Researcher: The target is a Roadblock/LAMTOR2 domain-containing protein from a Xanthomonadales bacterium.

Target sequence: MSEKDLLVELKRVLNDYLGNVSSTESVFIATLDGHLLLDRSRFEHPLGQVSPMAGSVLGISETLASQLLKQTLQDNIVIMDKNILGLFKVQDKEDSLFFGVICDRLVNLGKMITFAKITTKEINKVLDEQNLM

Starting binder: SSEAEKEKAKYYILRVIISFVRKAGNDPKKKKKVREELREPLKEAIKLAEKNGLYDFASLLKSLLYGN

Modeller: All structures and binding changes here are computed predictions, not experimental observations.

Researcher: Does the binder's R22N mutant show enhanced affinity over the starting design?

Modeller: No, predicted affinity is diminished. In helix 1, R22 forms a salt bridge with target D128 and rests against L127. The shorter, neutral asparagine trades these for contacts with target Q91 and L132, apparently a poor exchange.

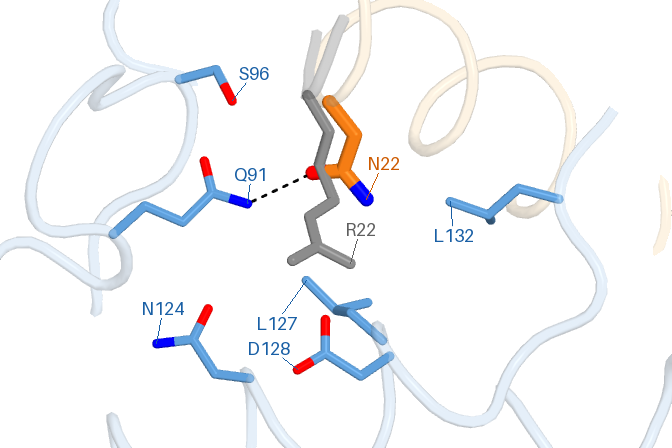
R22N near target Q91, L127 and D128, with the old side chain gray, the new one orange and target residues blue. In every panel, a dashed line is a polar contact in that particular model; the text counts only contacts that most of the models share.

Researcher: Tell me plainly whether N26R helps or harms binding.

Modeller: It helps greatly in the prediction and becomes the running best. This loop position touches target L32 with either side chain, but binder R22 gains a salt bridge to target D92. The benefit may therefore be partly indirect, and the added positive charge may suit this acidic area.

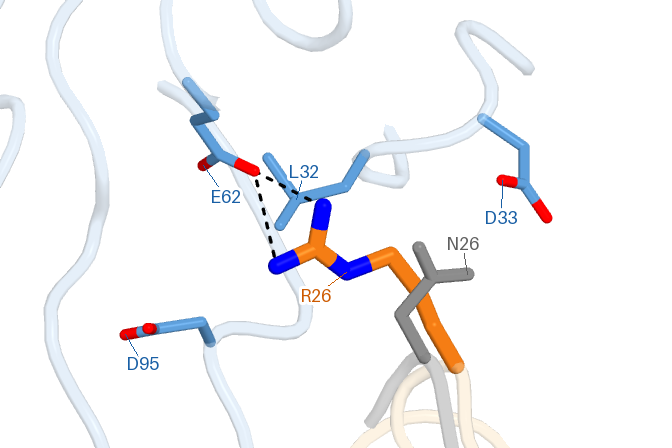
N26R beside target L32, D33, E62 and D95.

Researcher: Does R15W undermine what the running best already does well?

Modeller: No, its predicted binding keeps pace. On helix 1, tryptophan preserves arginine's contact with target L6 and hydrogen bond to the N131 backbone. It adds packing against target L132 and M133, while binder Y12 loses M133, perhaps offsetting the gain. R15 stays.

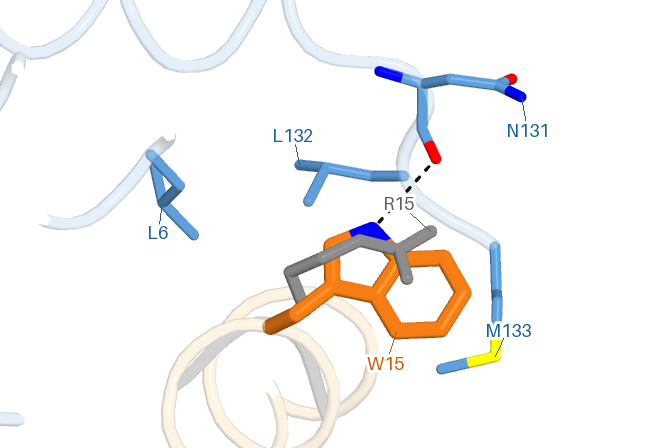
R15W with target L6, N131, L132 and M133.

Researcher: Is binding increased, decreased or unchanged with S19F+R22L?

Modeller: Decreased, as modelled. In helix 1, S19 hydrogen-bonds to the target's M133 backbone; phenylalanine lacks the hydroxyl and lies against L132 instead. Leucine at 22 touches target Q91 but gives up L127 and the salt bridges to D92 and D128. Either replacement could be responsible.

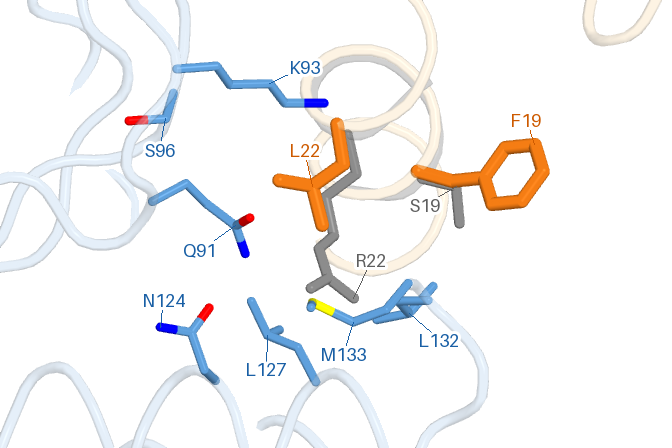
S19F+R22L near target Q91, L127, L132 and M133.

Researcher: My colleague thinks L14R+K30R binds more poorly than the running best. Is that true?

Modeller: Yes, it is predicted to bind far more poorly. In the running best, L14 on helix 1 meets target L37, and K30 on helix 2 pairs with target E94. The mutant cannot be placed reliably, so its contacts are unknown. Putting charge into a hydrophobic patch at 14 is a plausible cause, but K30R may contribute.

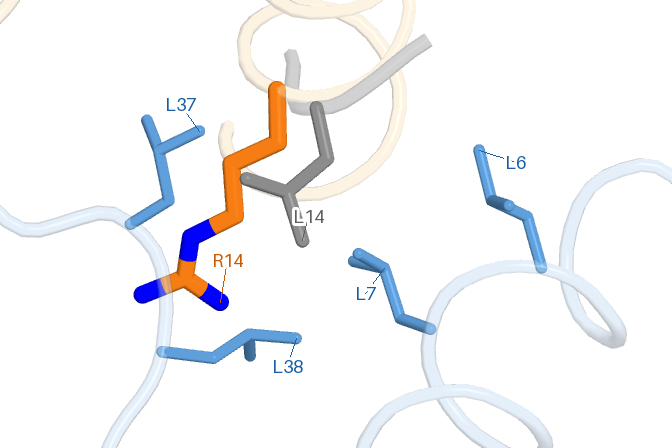
L14R near target L6, L7, L37 and L38.

Researcher: I'm deciding whether to order A24M. Does it bind better or worse than the running best?

Modeller: Worse; predicted binding drops. A24, on helix 1, only grazes target E94, and methionine finds no lasting partner. Binder R26 gains contact with target D95, but K30 loses its salt bridge to target E94, suggesting that the bulk disturbs neighbouring charge pairs.

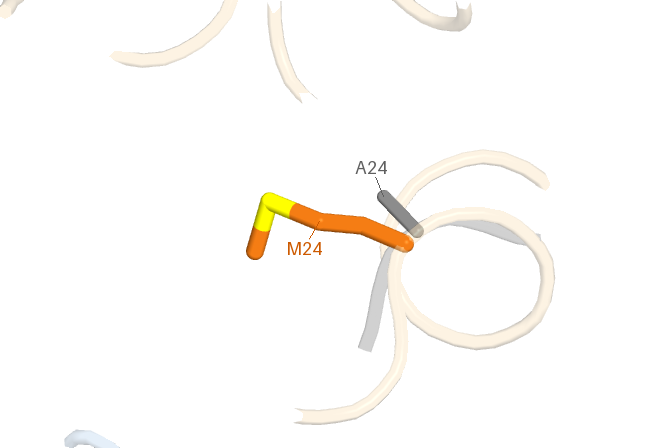
A24M, with no target residue near enough to show.

Researcher: Does L14F enhance affinity over the running best?

Modeller: No, computed affinity is diminished. Where leucine touches only target L37, phenylalanine also reaches L6, L7 and L10, and binder I18 gains packing too. These contacts don't explain the decline; the ring may simply fit less comfortably.

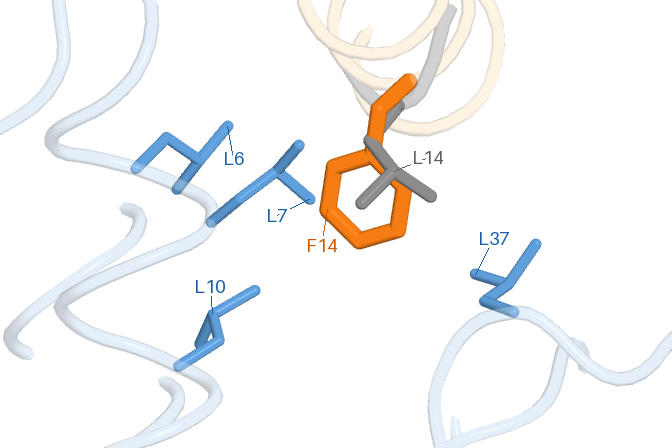
L14F among target L6, L7, L10 and L37.

Researcher: Plainly, does A24H help or harm?

Modeller: It harms predicted binding. Histidine, like alanine, just brushes target E94, while binder R22 loses its salt bridge to target D92. As with methionine, a larger side chain here seems to unsettle a nearby charge pair.

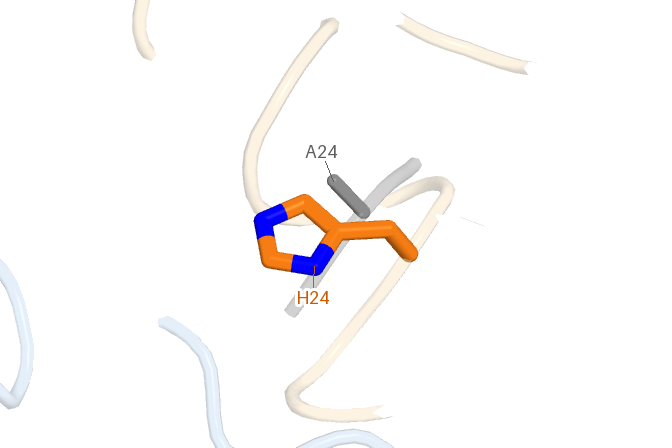
A24H, with no target residue within drawing distance.

Researcher: Does Y11F undermine the running best?

Modeller: No, modelled binding keeps pace. Either ring on helix 1 lies against target D5 and L6, so the hydroxyl appears dispensable. Binder R22 adds a hydrogen bond to the target's L127 backbone without evident benefit, and the replacement isn't kept.

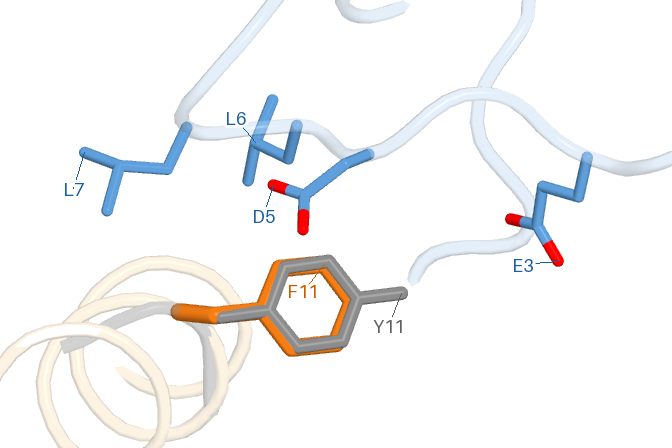
Y11F beside target D5, L6 and L7.

Researcher: How would you classify the effect of L60Y on binding?

Modeller: Increased, by prediction, making this the running best. Leucine on helix 3 contacts only target H35. Tyrosine keeps that, extends to target T31 and D33, and hydrogen-bonds to both, while binder F57 also reaches H35. A hydroxyl-tipped ring seems well suited to this polar patch.

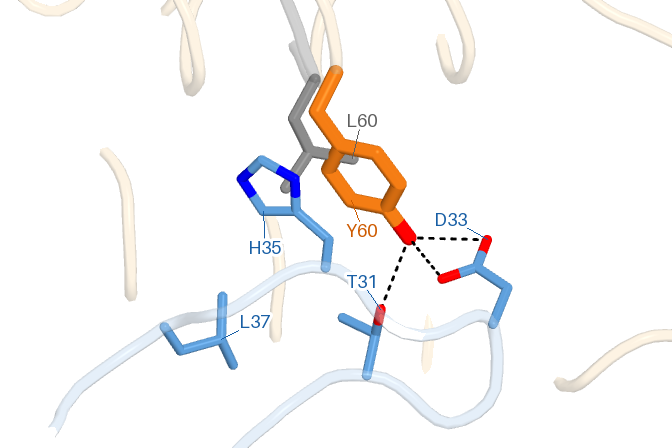
L60Y with target T31, D33 and H35.

Researcher: My colleague expects R26G+Y60F to bind more poorly than the running best. Do you agree?

Modeller: Yes, the predicted loss is large. In the running best, R26 touches target L32 and now pairs with E62; glycine offers only a backbone hydrogen bond to target S96. Phenylalanine at 60 retains some packing but cannot hydrogen-bond to target T31 or D33. Binder R22 and K30 also lose their bridges to target D92 and E94. The replacements' separate effects are unresolved.

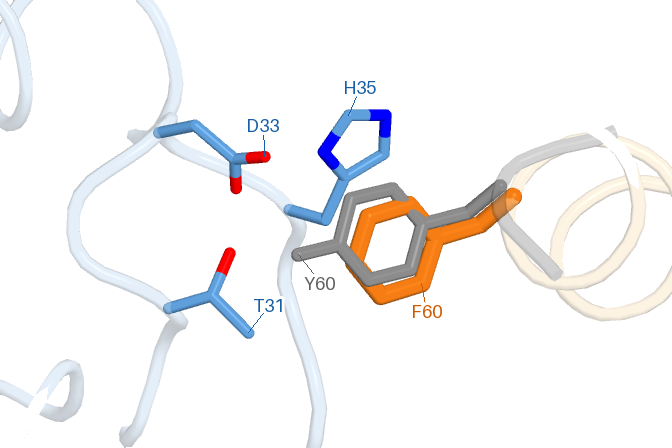
Y60F with target T31, D33 and H35.

Researcher: If I order R15Y+R26I, should I expect better or worse binding?

Modeller: Worse; expected binding drops. Tyrosine at 15 keeps target L6 and L132, adding M133 and a hydrogen bond to the N131 backbone. Isoleucine at 26 loses target L32 and E62, scarcely reaching D95, and binder R22 loses target D92. Since position 15 tolerates tryptophan, R26I is the likelier cause, though it isn't tested alone.

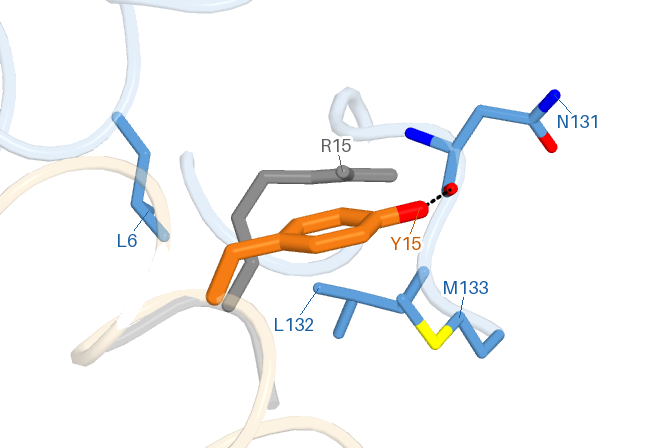
R15Y near target L6, N131, L132 and M133.

Researcher: Does R15K show enhanced affinity?

Modeller: No, predicted affinity is comparable, so R15 stays. Lysine gives up target L6, keeps L132, and gains M133 and a hydrogen bond to the N131 backbone. Different long side chains seem able to serve here.

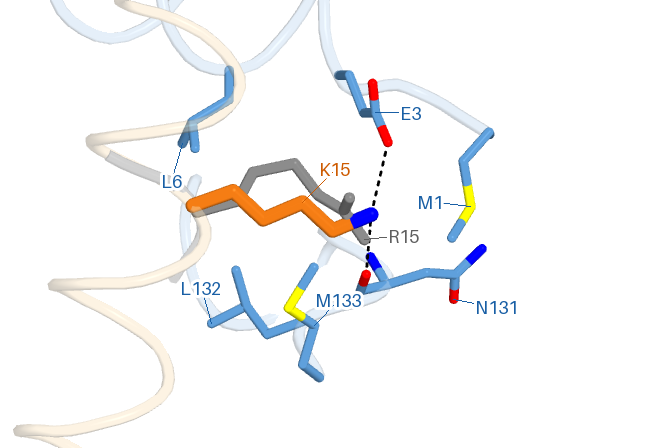
R15K beside target L6, N131, L132 and M133.

Researcher: Does E7D help or harm binding?

Modeller: Neither, really, in the prediction. E7 on helix 1 forms a salt bridge with target K11; the shorter aspartate loses it and merely skims target L7. That bridge apparently contributes little. E7 remains.

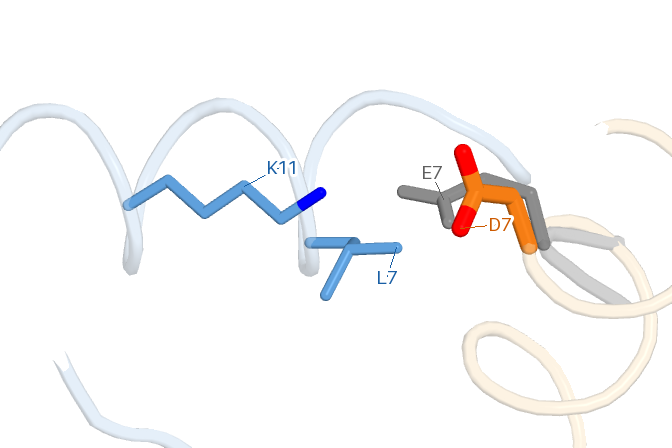
E7D near target L7 and K11.

Researcher: Does L14Y undermine what the running best does well?

Modeller: Yes, it severely undermines modelled binding. Tyrosine keeps target L37, hydrogen-bonds to its backbone and adds L7 and L38. However, binder E7, R15 and R26 lose target K11, L6 and E62, respectively. As with phenylalanine, the ring may be too bulky for the binder to settle well.

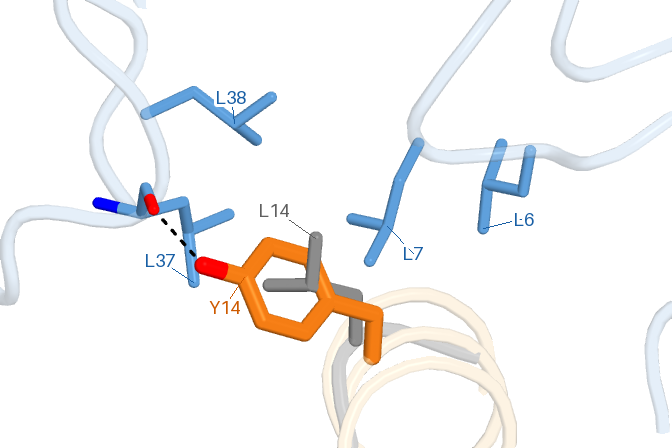
L14Y among target L6, L7, L37 and L38.

Researcher: Classify Y11T+E36K: is binding increased, decreased or unchanged?

Modeller: Increased, as computed, and both replacements are kept. Threonine exchanges the ring's packing against target D5 and L6 for a hydrogen bond to D5, and binder K10 gains contact with target L7. Position 36, on helix 2, has no persistent target contact either way, though lysine might improve overall charge complementarity. Neither replacement can take sole credit.

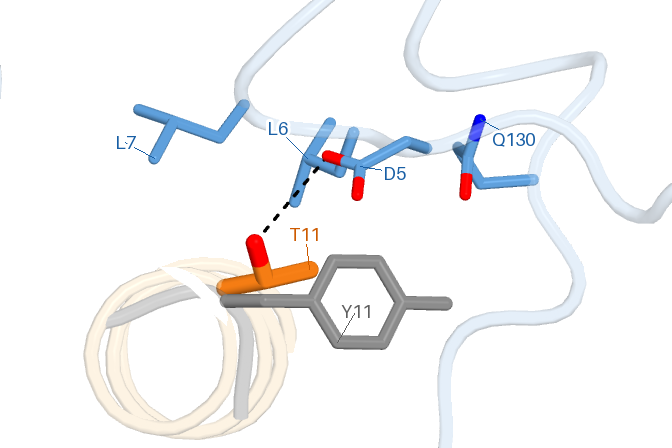
Y11T beside target D5, L6 and L7.

Researcher: Which design is best overall?

Modeller: The one carrying Y11T+N26R+E36K+L60Y. It is predicted to bind far better than the start, with a confidently modelled interface.

Final binder: SSEAEKEKAKTYILRVIISFVRKAGRDPKKKKKVRKELREPLKEAIKLAEKNGLYDFASYLKSLLYGN

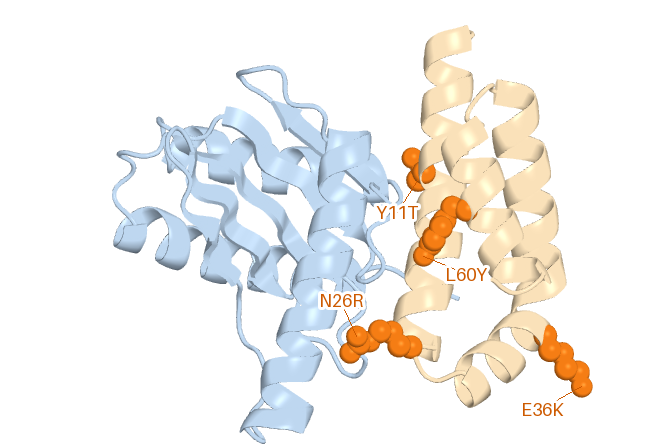
The final complex, with the target pale blue, the binder pale orange and side chains that differ from the start as orange spheres.

Researcher: What does this target want from a binder?

Modeller: The predictions favor positive side chains around its acidic residues: R22 paired with target D92 and D128, K30 with target E94, and R26 in the loop beside target L32. They also favor tyrosine at 60, hydrogen-bonding to target T31 and D33. Helix 1 supplies hydrophobic packing, with L14, I17 and I18 against target L37, while S19 holds the target's M133 backbone. Threonine at 11 and lysine at 36 are favored together, and positions 7 and 15 tolerate the single replacements tried.

The predictions argue against aromatic rings, and possibly charge, at 14, bulk at 24, and removing the arginines at 22 or 26. Extra contacts alone don't ensure better predicted binding, especially when existing salt bridges are lost in exchange.